# Mutating a minibinder against RibD

The surface this binder covers mixes exposed hydrophobic side chains with a run of acidic ones, spread over helices, loops and a few strands. It belongs to RibD, a riboflavin biosynthesis protein from Alphaproteobacteria, possibly represented here by just one domain. All structures and binding effects below are inferred by computation rather than measured.

Target: MSSVLLDAGMSLDGFWADADGTSVFPVAEMREAGLIAPLVLRTGAVVMSRTSFDMADDPDWFADNYEYQVPIFVIGGAPPARPPRENGRISFDFAMTFKSALAAARKACGGRDVMIIGEACAAQAAMASGEVDEIYLRIVPRVMGRGIPLFDGSAPDRGYLRSSVTLTEEAIHIHLRARR

Starting 74-residue binder: DDDFMTQYDLYFLSSLRKLFRRSSEELLKRLESMSDKQLEQLIRFFERLAKRSNTKDYKNIIIAARRVLKSRKS

The binder lays its N-terminal loop along target residues D64 to Q69, and helix 1 meets target F25, M55 and W61. Helices 3 and 4 add contacts. Each design mutates the template, the best binder so far, and is compared with it.

## T6H and L10E

If T6H and L10E were made, binding would probably be severely compromised. In the template, loop residue T6 rests against target I36 and E67, while L10 in helix 1 sits among target M55, A56 and W61. The variant cannot be placed reliably. Burying a charge among hydrophobic groups is a plausible cause, though the histidine may contribute.

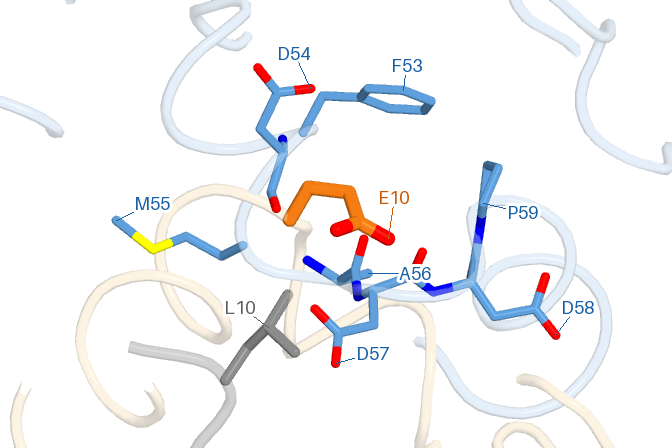
L10E overlaid on the template's pose near target M55 and A56, with the old side chain gray, the new one orange and target residues blue. Dashes in these pictures mark polar contacts in a single prediction; a bond that most other predictions lack is treated as absent in the text.

## Y11W and R17H

The Y11W/R17H variant looks like a worse binder than the template in the prediction. Both positions lie in helix 1. Tryptophan reaches further, to target I117, G118 and E119, but loses the tyrosine's hydrogen bond to target S52. Histidine reduces a salt bridge with target D57 to a hydrogen bond. Binder L49 also leaves target W61, so the added bulk may disturb the fit.

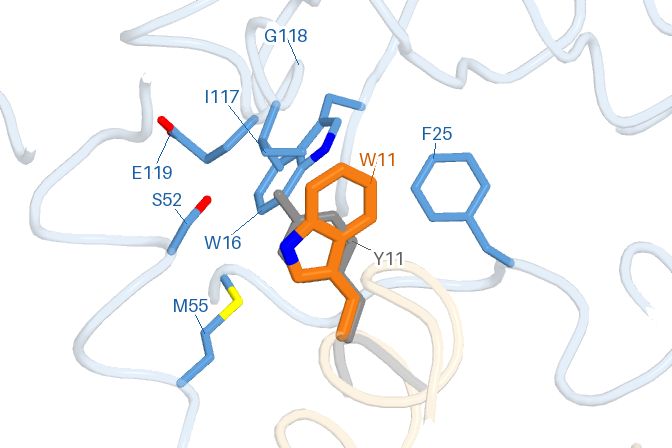
Y11W with target W16, F25, S52 and M55.

## M5E and R17F

Carrying M5E and R17F, the binder is probably much weaker. Loop residue M5 normally leans on target W61 and pairs its backbone with target N65 and E67. No dependable pose emerges. Glutamate suits an aromatic neighbor poorly, and phenylalanine cannot form a salt bridge with target D57, so either could be responsible.

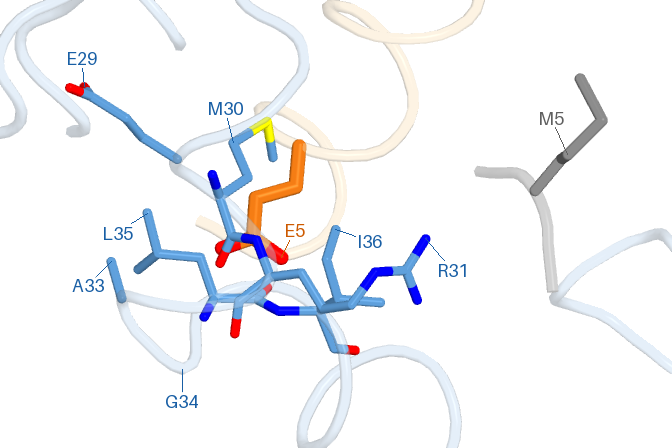
M5E superimposed on the template's pose, with target M30, R31 and I36.

## S14H and R52Y

If we introduce S14H and R52Y, we can expect tighter binding. In helix 1, histidine touches target M55 as serine did. In helix 3, tyrosine trades a salt bridge with target D58 for packing against target D58, D60 and W61 and hydrogen bonds to D64 and N65. That broader fit may explain the gain, although neither mutation is tested alone. This becomes the template.

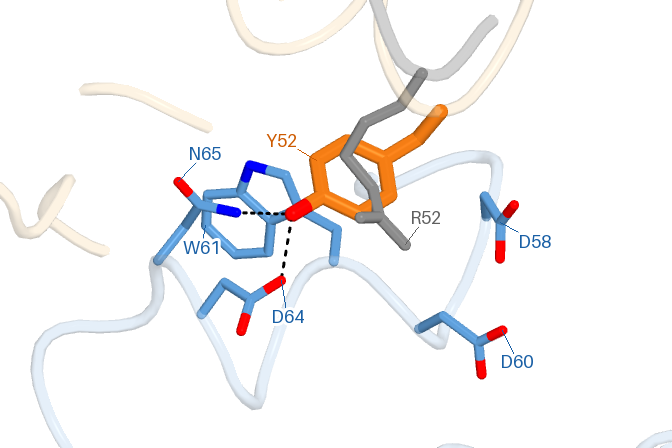
R52Y beside target D58, D60, W61, D64 and N65.

## T6N and R48S

Bottom line on T6N and R48S: predicted binding is essentially unaffected. Asparagine, close to threonine in size, stays against target I36 and hydrogen-bonds to target E67. Serine in helix 3 preserves the hydrogen bond to target N65 and adds one to W61. Binder Q7 loses some contacts, perhaps offsetting these additions. The template stays.

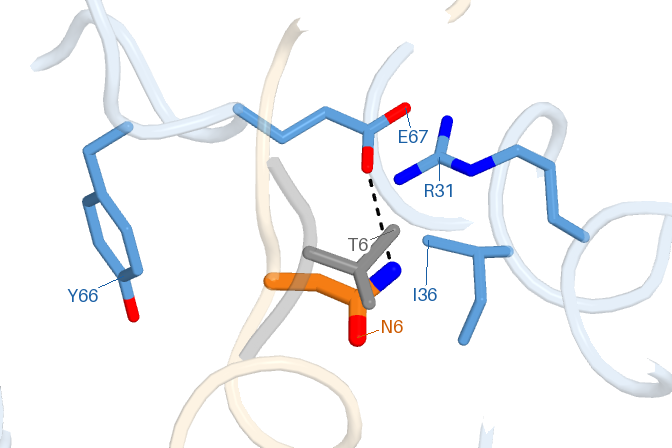
T6N near target I36 and E67.

## T6K and S15Y

If T6K and S15Y were made, binding would probably suffer badly. The model finds no trustworthy placement. Lysine might seem a good partner for target E67, but it is much longer than threonine. Tyrosine adds a large ring to helix 1 where serine only grazes target T22 and S23. Crowding at either site could be the cause.

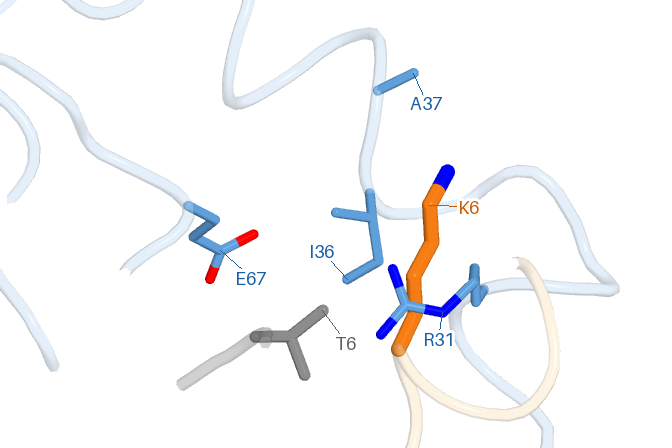
T6K overlaid on the template's pose near target I36 and E67.

## Y11R and Q41R

As modelled, the Y11R/Q41R variant looks like neither a better nor a worse binder. Binder R11 retains the tyrosine's contacts with target W16 and M55 and hydrogen-bonds to target S23. In helix 3, the previously peripheral position 41 gains a salt bridge to target E32 but approaches the positive target R31. Attraction and repulsion may cancel, and neither mutation is kept.

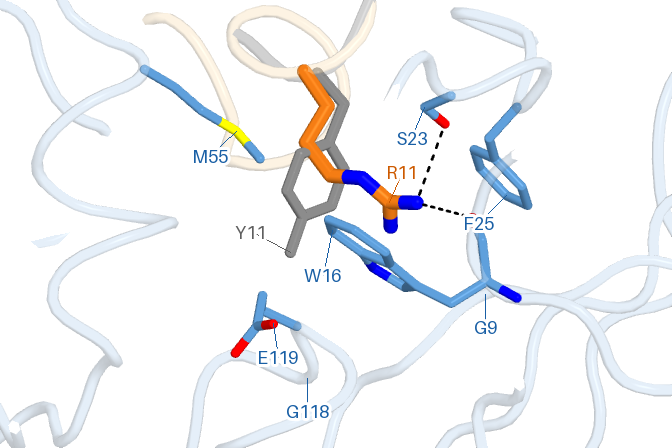
Y11R among target W16, S23 and M55.

## Q38F and R48M

Carrying Q38F and R48M, the binder is probably no different in strength. In helix 3, phenylalanine gives up a hydrogen bond to target E170 and lies against target V27 and A28. Methionine touches target N65 without the arginine's hydrogen bond. Packing seems able to replace polar contacts here, and the template is unchanged.

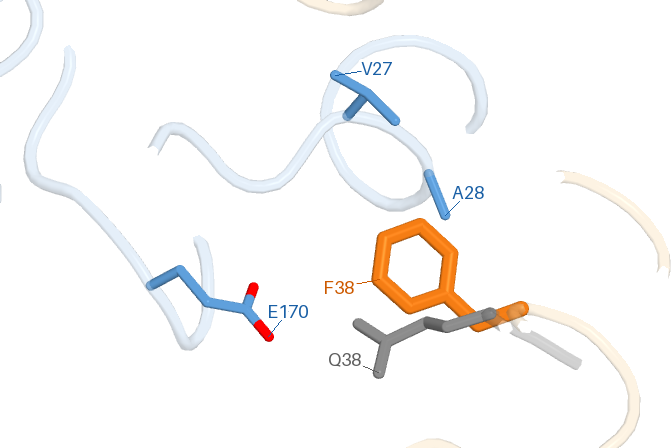
Q38F with target V27, A28 and E170.

## T6L and Y11H

If we introduce T6L and Y11H, we can expect far looser binding. The template's contacts, T6 with target I36 and E67 and Y11 with target W16 and M55, give way to an uncertain pose. Suspicion falls on binder position 6: histidine, lysine and leucine there all accompany large predicted losses, while compact asparagine is tolerated. Each comes with another mutation, so a size limit remains an inference.

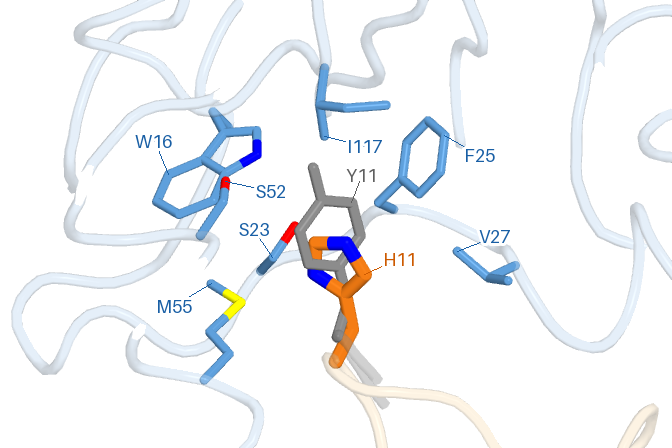
Y11H near target W16, F25 and M55.

## K37A and L49M

Bottom line on K37A and L49M: improved predicted binding. Both lie in helix 3. Alanine drops the salt bridge to target E32 and makes no lasting contact. Methionine keeps the leucine's contact with target W61 and extends to A56. Its flexible chain may fill this hydrophobic patch better, though the pair shares the credit. Both enter the template.

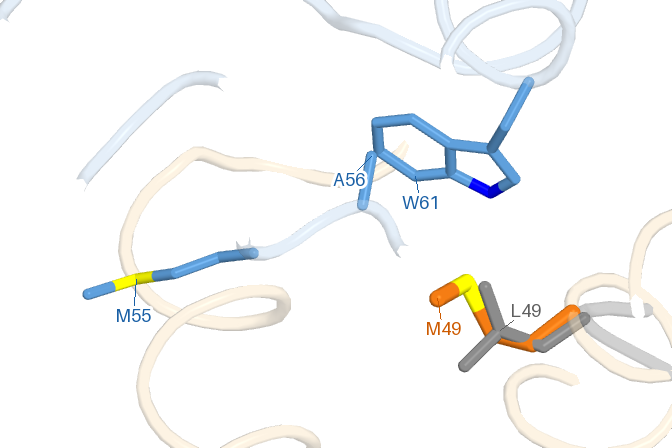
L49M beside target M55, A56 and W61.

## Y11N and R22Q

If Y11N and R22Q were made, binding would probably be unchanged. Asparagine leaves target W16 and M55 and touches F25 instead. Further along helix 1, glutamine loses the arginine's faint contact with target D18 and D20. An aromatic ring appears unnecessary at binder position 11, but the template stays.

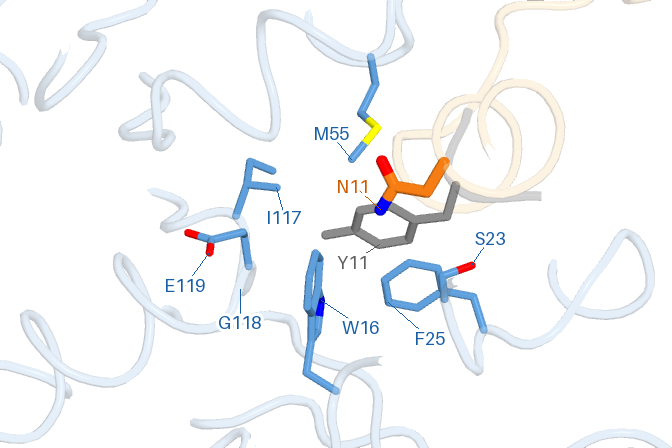
Y11N with target W16, F25 and M55.

## Y11Q and S53K

The Y11Q/S53K variant looks like a better binder in the model. Glutamine keeps contact with target M55 and releases W16. In the loop after helix 3, lysine replaces the serine's hydrogen bond to target D57 with a salt bridge. Binder L10 also gains contact with target A56 and F62. Charge pairing, closer seating of helix 1, or both may help. Both mutations are carried forward.

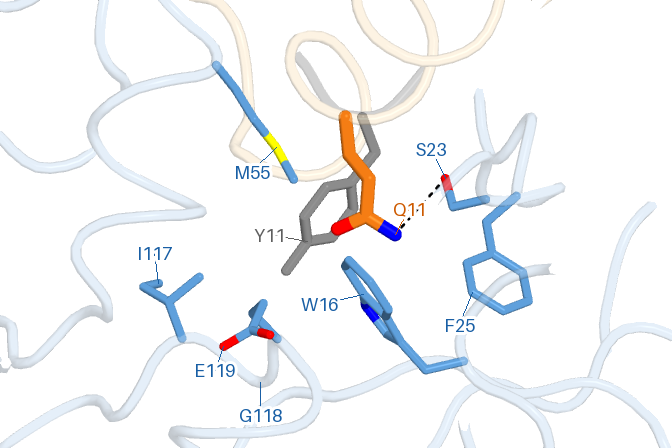
Y11Q near target W16 and M55.

## L10W and Y58K

Carrying L10W and Y58K, the binder is probably far weaker than the template. Tryptophan still meets target W61 and F62, but abandons M55 and A56 for Y66. Binder M5 loses its backbone hydrogen bond to target E67, and Q7 its hydrogen bond to target Y66, suggesting that the ring displaces its neighbors. In helix 4, lysine turns a hydrogen bond with target D57 into a salt bridge, yet its own effect cannot be separated.

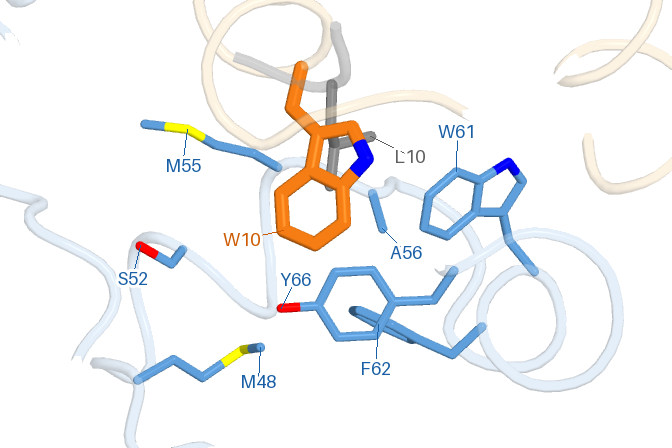
L10W among target M55, A56, W61, F62 and Y66.

## D1G and Q7H

If we introduce D1G and Q7H, we can expect binding to hold steady. Binder position 1 has no persistent target contact either way. Histidine in helix 1 remains against target Y66 and I117, exchanging a hydrogen bond to Y66 for one to target E67. The trade appears even, and the template stays.

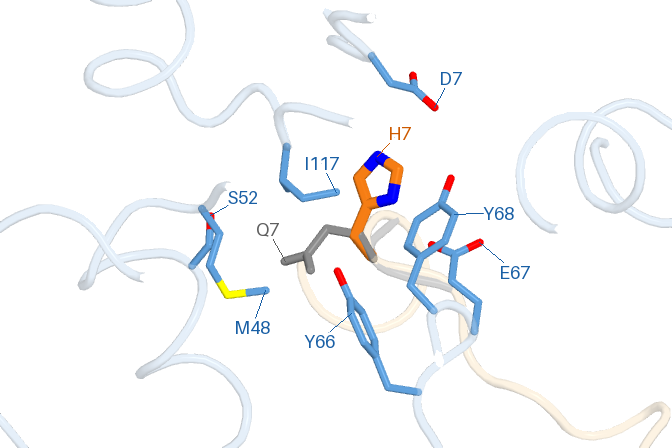
Q7H with target D7, Y66, E67 and I117.

## S35P and V68E

Bottom line on S35P and V68E: no real change in predicted binding. Neither loop position 35 nor helix 4 position 68 engages the target before or after. Binder Q38 loses its hydrogen bond to target E170 at no apparent cost. Neither mutation is kept.

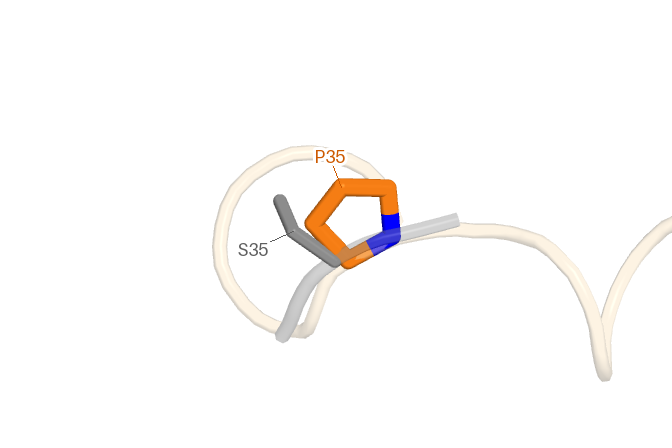
S35P, with no target residue close enough to draw.

## What the predictions favor

The best design carries Y11Q, S14H, K37A, L49M, R52Y and S53K. It has a confidently modelled interface and is predicted to bind far better than the start.

Final binder: DDDFMTQYDLQFLHSLRKLFRRSSEELLKRLESMSDAQLEQLIRFFERMAKYKNTKDYKNIIIAARRVLKSRKS

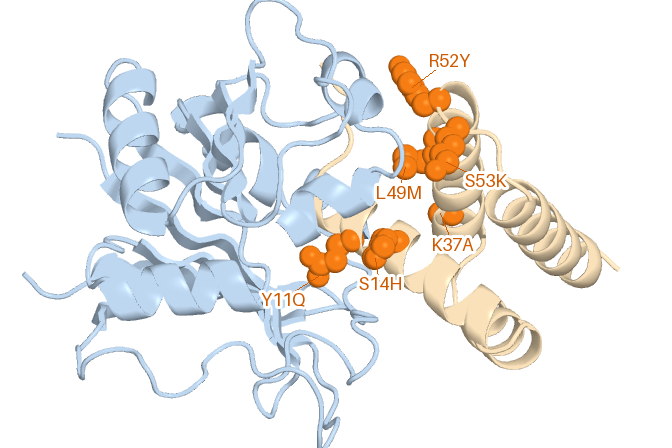
The final complex, with the target pale blue, the binder pale orange and mutated side chains as orange spheres.

The predictions favor preserving the binder's N-terminal anchor: F4 and M5 along target D64 to E67, a compact polar residue at position 6, and Y8 against target D7 and R138. The hydrophobic patch at target M55, A56, W61 and F62 appears to suit leucine at binder position 10 and methionine at 49, with tyrosine at 52 bridging W61 and its polar rim. Target D57 favors positive partners, here binder R17 and K53. Binder positions 11, 38 and 48 allow more variety, with glutamine at 11 in the best design.

Although every mutation is tested in a pair, the predictions argue against larger side chains at binder position 6, charge or extra bulk at 10, an acid at 5, a large ring at 15, and removing the positive charge at 17.